# Shaping a nanobody against a Xanthomonas helix-turn-helix protein

Our target is a helix-turn-helix domain-containing protein from Xanthomonas phaseoli. The site we are looking at spans helices and adjoining loops, and mixes charged, polar and hydrophobic side chains.

Here is the target: MPSRPARARPPSKARLVFAANVKNARREQDLLQKDLHERTGLSLAYLSDVERGKANISIDNADLIARALGRPLHQLLNPCQQQLQTDPP

And here is our starting binder, a nanobody: DVQLVESGGGLVQPGGSLRLSCAASESLASINTIAWYRQGPGEQRELVAVITINGYINYADSVKGRFTISRDNAKNMVYLLMSNLRPEDTAVYYCNRGSRSPWGQGTQVTVSS

Backbone model:
């Protein structure tokens, strides 16, 4: 049997951190993905993919989402924010 | 739950200015984002401006350069300064945290000669 085709690379840790932090920040503020769509112009499907770690997001789009959530982009890339911990890793 | 109350609307001539106020019933410092929306006659409600606690601001293209959103956490107030008003700006204006929060009564802005 030939080896299976190369699988898609799993999402980077940074992408998964961003996805979780976006979802958590949105839910903390009681916002719908529709609210992010309206604030950013990004489609609902794309925003869903972002929150599920399925989107290879550009820095510019990540910054748009961060601005819509009232967070600096670097906070959304910080793993400590997922647990409301402020200590560095 | 936090309540947001809009005020400051009125009748104004084209080219005029108005400042709308959004008063929060709780400490505004605990509320990350506040947005202004408007709904014109027979139209759907649309986002006008958003301001976050860390000072990020975004405007709808139709109002950029004419409207200014600001927040004063010490007074629990968010403001919308509207300049160079046009008849197309006629609407009921609402402030809100997002689409899931209850809507207030709004404040009517009428731009008419």
């Amino acid at each position: 049997m030939p080896s299976r085709p190369a699988r898609a690379r799993p999402p980077s840790k940074a992408r998964l951190v961003f996805a979780a932090n976006v979802k958590n920040a949105r839910r903390e503020q009681d916002l719908l993905q529709k609210d992010l769509h309206e604030r950013t112009g990004l489609s609902l499907a794309y925003l869903s993919d972002v929150e599920r770690g399925k989107a290879n997001i550009s820095i510019d789009n990540a910054d748009l989402i961060a601005r819509a959530l009232g967070r600096p982009l670097h906070q959304l890339l910080n793993p400590c924010q997922q647990q409301l911990q402020t200590d560095p890793p | 739950d936090v309540q947001l109350v809009e005020s400051g609307g009125g009748l104004v001539q084209p080219g005029g200015s108005l400042r709308l106020s959004c008063a929060a019933s709780e400490s505004l410092a605990s509320i990350n984002t506040i947005a202004w929306y408007r709904q014109g006659p027979g139209e759907q409600r649309e986002l006008v401006a958003v301001i976050t606690i860390n000072g990020y601001i975004n405007y709808a293209d139709s109002v950029k350069g004419r409207f200014t959103i600001s927040r004063d956490n010490a007074k629990n107030m968010v403001y919308l300064l509207m300049s160079n008003l046009r008849p197309e700006d006629t609407a009921v204006y609402y402030c809100n945290r997002g689409s899931r929060s209850p809507w207030g009564q709004g404040t009517q802005v009428t731009v008419s000669s």

Numbering runs sequentially along each chain, without an antibody scheme. Every structure and every change in binding we discuss is computed, and none is measured. At each step, a script makes one substitution in the best design so far, which we call the reference.

## 1. R100W

We begin in CDR3, where the R100W variant seems, by prediction, to bind far less strongly than the reference. The binder's R100 lies against the target's D30 and L32 and forms a salt bridge with D30. Tryptophan offers greasy surface but no charge, which may be why the model cannot place this variant reliably.

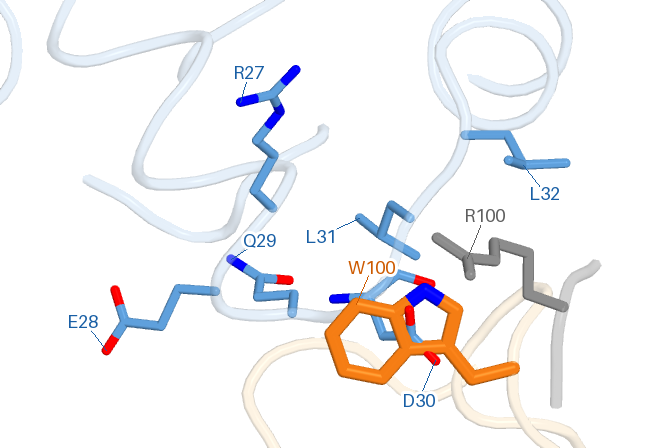
R100W, overlaid on the earlier pose near the target's D30 and L32, with the old side chain gray, the new one orange and target residues blue. These views use one predicted model apiece and draw its polar contacts as dashes; the text follows the consensus of the predictions, so the two can differ.

## 2. Y56E

The binder bearing Y56E, in CDR2, is predicted to stick far worse than the reference. The tyrosine rests against the target's R67 and P72, and with glutamate no trustworthy pose emerges. In this arrangement, the broad ring probably supplies support that an acid cannot.

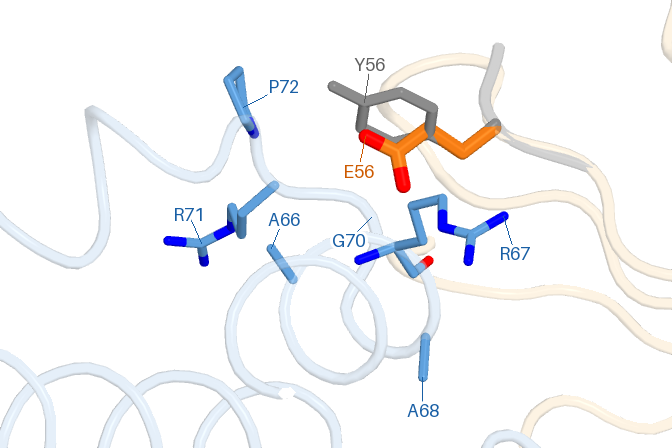
Y56E, overlaid on the earlier pose near the target's R67 and P72.

## 3. G98K

Given G98K, in CDR3, the model would expect greatly diminished binding. The glycine just grazes the target's L31, D35 and R39, and the lysine variant has no dependable placement. There may be no room for a side chain, or the loop may need glycine's backbone freedom.

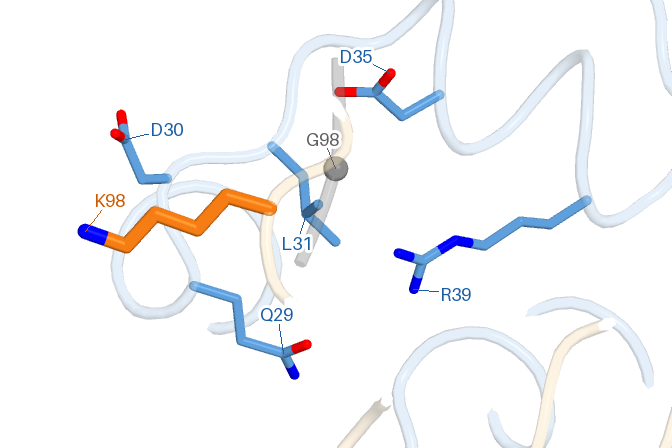
G98K with the target's L31, D35 and R39.

## 4. N32K

It seems from the model that the N32K variant binds more strongly than the reference, so we keep it. This CDR1 asparagine contacts only the target's Q29, whereas lysine reaches E28, Q29 and D30. A positive charge plausibly suits those acidic neighbours, although no salt bridge appears.

The pose shifts, too. The binder's T33 settles against the target's Q29 and L31, and its Y37 gains a hydrogen bond to R39. Meanwhile, its T52 leaves G70, its Y56 leaves R67, and its R97 loses a backbone hydrogen bond to R39.

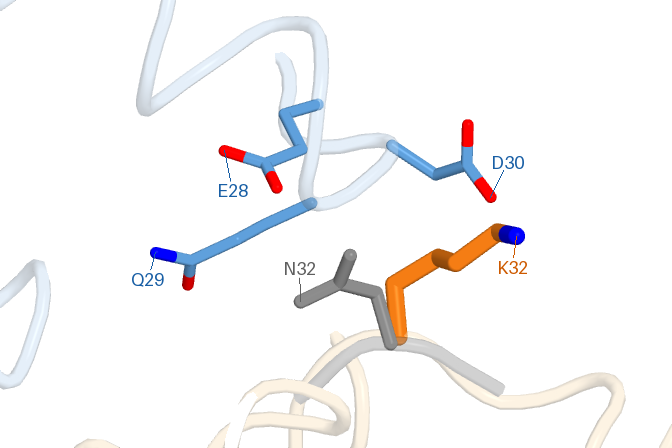
N32K beside the target's E28, Q29 and D30, with the old binder overlaid on the new pose.

## 5. I57T

The binder bearing I57T, in CDR2, is expected to stick worse than the reference. Isoleucine only brushes the target's G70, and threonine makes no consistent contact. So faint a contact explains little, though a smaller, more polar residue might support the loop less well.

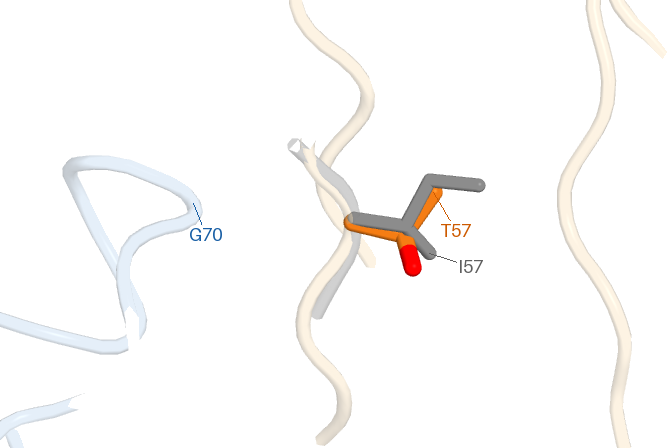
I57T near the target's G70.

## 6. Y56E

Given Y56E, now on top of N32K, the model would expect greatly improved binding, and this becomes our reference. In the shifted pose, the tyrosine lies against the target's R71. Glutamate keeps that contact and adds a salt bridge. The binder's L47 also gains contact with the target's R67 and A68, and its V50 with A68.

Compare this with step 2. The same substitution has the opposite outcome, presumably because N32K has brought position 56 up against a suitable partner.

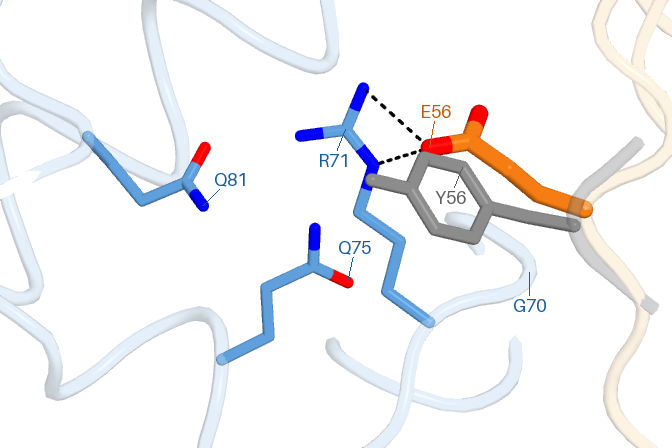
Y56E with the target's G70, R71 and Q75.

## 7. T33D

The T33D variant appears in the model to bind far less strongly than the reference. This CDR1 threonine hydrogen-bonds to the target's Q29 and R39 and nestles against Q29 and L31. An acid near arginine sounds attractive, yet the pose becomes uncertain. Aspartate lacks threonine's hydroxyl and methyl, and its charge may sit badly beside leucine.

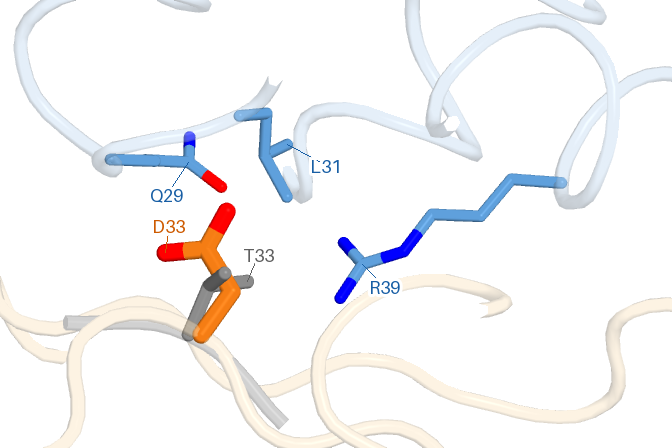
T33D, overlaid on the earlier pose near the target's Q29, L31 and R39.

## 8. A35I

The binder bearing A35I, also in CDR1, is computed to stick far worse than the reference. Alanine has only a glancing contact with the target's R39, and with isoleucine the model finds no convincing arrangement. The branched side chain may crowd that arginine or the binder's own neighbouring residues.

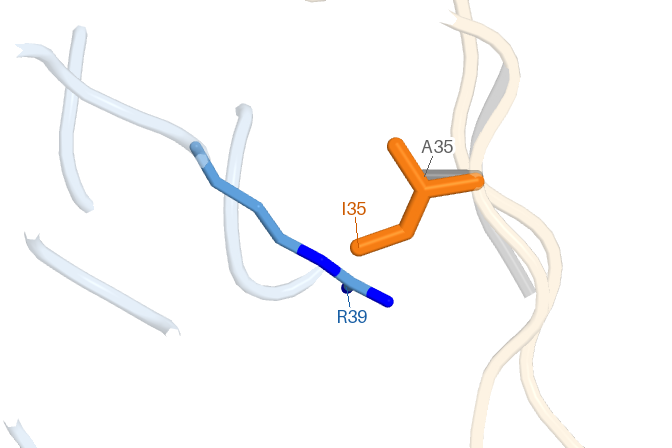
A35I, overlaid on the earlier pose near the target's R39.

## 9. A35N

Given A35N, the model would expect greatly diminished binding. Asparagine could in principle hydrogen-bond to the target's R39, which alanine merely skims, but no reliable complex results. With a greasy and a polar replacement faring alike, size is the likely problem.

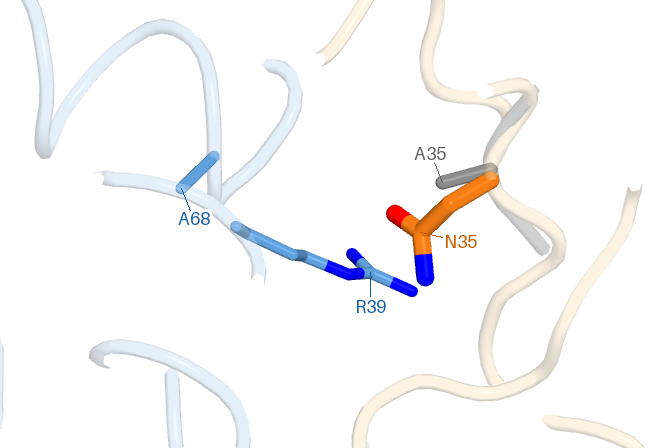
A35N, overlaid on the earlier pose near the target's R39 and A68.

## 10. T52R

By prediction, the T52R variant binds far less strongly than the reference. This CDR2 threonine leans on the target's Q29, and the arginine variant cannot be positioned with any certainty. A long, charged side chain probably fits poorly where a compact one sits.

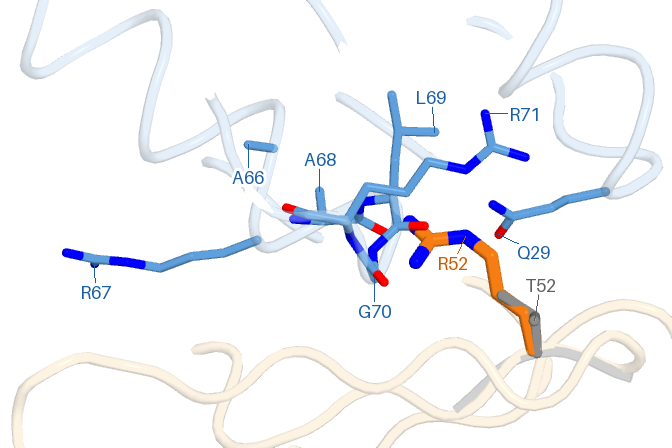
T52R, overlaid on the earlier pose near the target's Q29 and A66 through R71.

## 11. N96D

The binder bearing N96D, in CDR3, is predicted to stick worse than the reference. Both side chains make only marginal contact with the target's R39, so the new charge earns no salt bridge. The binder's N54 gains a hydrogen bond to the target's E28, but its Y37 loses the one to R39, and that loss may matter more.

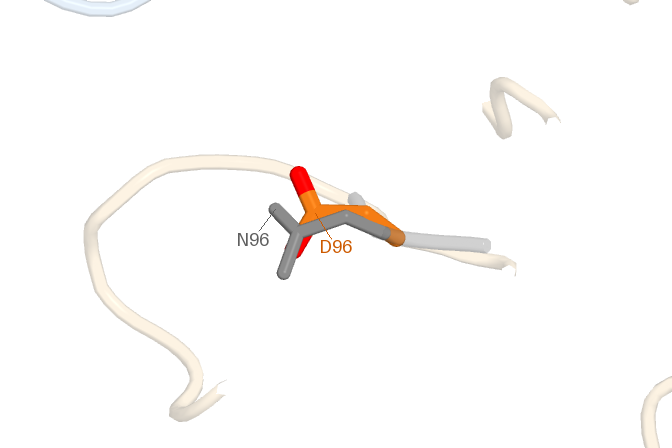
N96D, with no target residue close enough to be drawn.

## 12. G98S

Given G98S, the model would expect sharply diminished binding. Glycine now lightly brushes the target's D35, and serine leaves the pose unresolved. Even a small side chain seems too much here, which fits either tight space or a backbone shape that favors glycine.

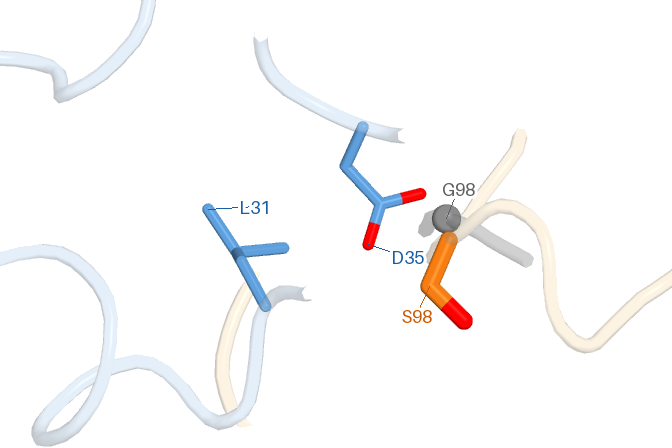
G98S with the target's L31 and D35.

## 13. T52S

It seems, computationally, that the T52S variant binds far less strongly than the reference. Threonine's firm contact with the target's Q29 gives way to faint ones with Q29, L69, G70 and R71. The binder's E56 gains a hydrogen bond to Q75, but its Y37 loses contact with E38, and its L47 with R67 and A68. Together with step 10, this suggests a close fit that needs threonine's shape, methyl included.

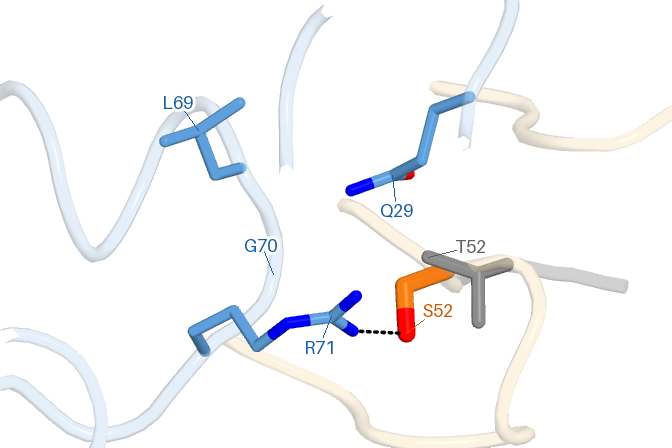
T52S with the target's Q29, L69, G70 and R71.

## 14. I57Y

The binder bearing I57Y is expected to stick better than the reference, and we carry it forward. By now, position 57 makes a backbone-to-backbone hydrogen bond with the target's G70, and it does so with either residue. The contacts therefore do not explain the gain. Recalling the threonine of step 5, we might infer that a larger side chain steadies CDR2.

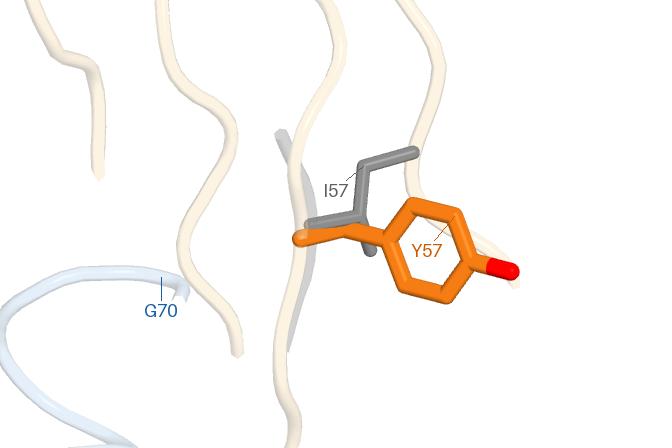
I57Y near the target's G70.

## 15. G98R

Given G98R, the model would expect much diminished binding. Glycine's slight contact with the target's D35 might suggest a salt bridge for arginine, but no credible pose appears. Lysine, serine and arginine all point toward a need for glycine itself.

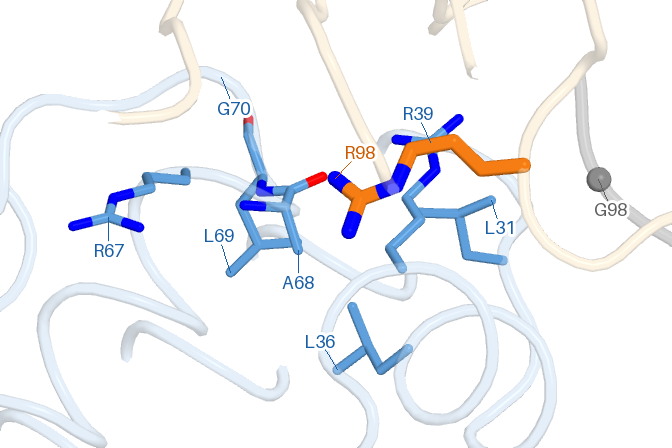
G98R, overlaid on the earlier pose near the target's L31, L36 and R39.

## 16. E56F

The E56F variant appears, in prediction, to bind far less strongly than the reference. Glutamate has its salt bridge with the target's R71 and now a hydrogen bond to Q75. Phenylalanine can make neither, and it ends up against L64, R67 and A68 in a different pose. Those polar links likely help hold the reference in place.

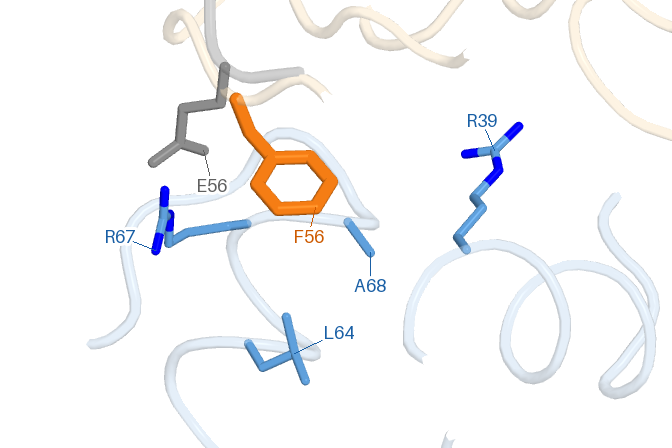
E56F near the target's L64, R67 and A68, with the old binder overlaid on the new pose.

## 17. N58S

The binder bearing N58S, in CDR2, is predicted to stick about as well as the reference, which we retain. Both residues lie against the target's R67 and G70, and the hydrogen bond moves from the backbone of R71 to that of R67. The binder's L47 loses contact with R67 and its V50 with R39, but its D61 is no longer close to the target's like-charged D63. These changes may roughly cancel.

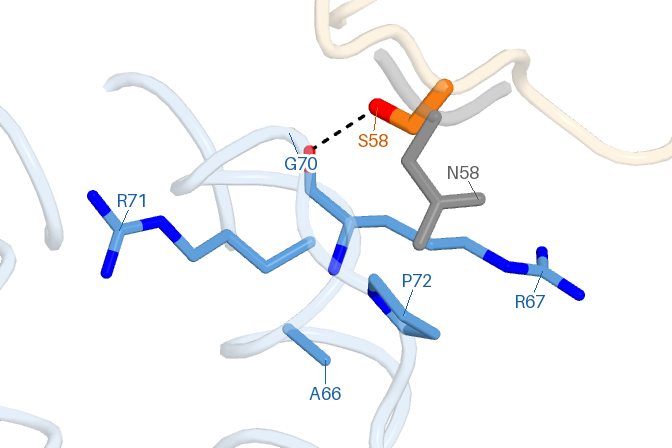
N58S with the target's R67, G70 and R71.

## What this target wants

Our best design combines N32K, Y56E and I57Y. It is predicted to bind far better than the start, and the model is confident of its interface.

Here is its sequence: DVQLVESGGGLVQPGGSLRLSCAASESLASIKTIAWYRQGPGEQRELVAVITINGEYNYADSVKGRFTISRDNAKNMVYLLMSNLRPEDTAVYYCNRGSRSPWGQGTQVTVSS

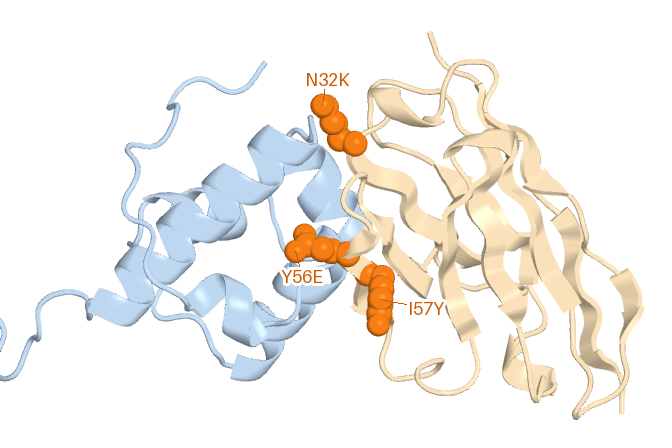
The final complex, with the target pale blue, the binder pale orange and the side chains that differ from the start as orange spheres.

In CDR1, the predictions favor lysine at binder position 32, beside the target's Q29 and D30, and threonine at 33, linking Q29 and R39. In CDR2, they favor threonine at 52 against Q29 and, once K32 is present, glutamate at 56 for R71 and Q75. Tyrosine does best of the residues tried at 57, whose backbone bonds to G70, while 58 accepts asparagine or serine.

The modelled interface also rests on positions we have not varied. The binder's Y37, L47, V50 and W103 cover the target's E38, R39, R67 and A68. Its D61 pairs with R67, and its S99 hydrogen-bonds to the target's D35.

Finally, the predictions favor leaving the binder's A35 small, G98 as glycine and R100 as arginine, though that last position is tested only in the starting pose. They discourage acids at binder positions 33 and 96, despite the target's nearby R39. An opposite charge seems to help only where the pose gives it room and a partner within reach.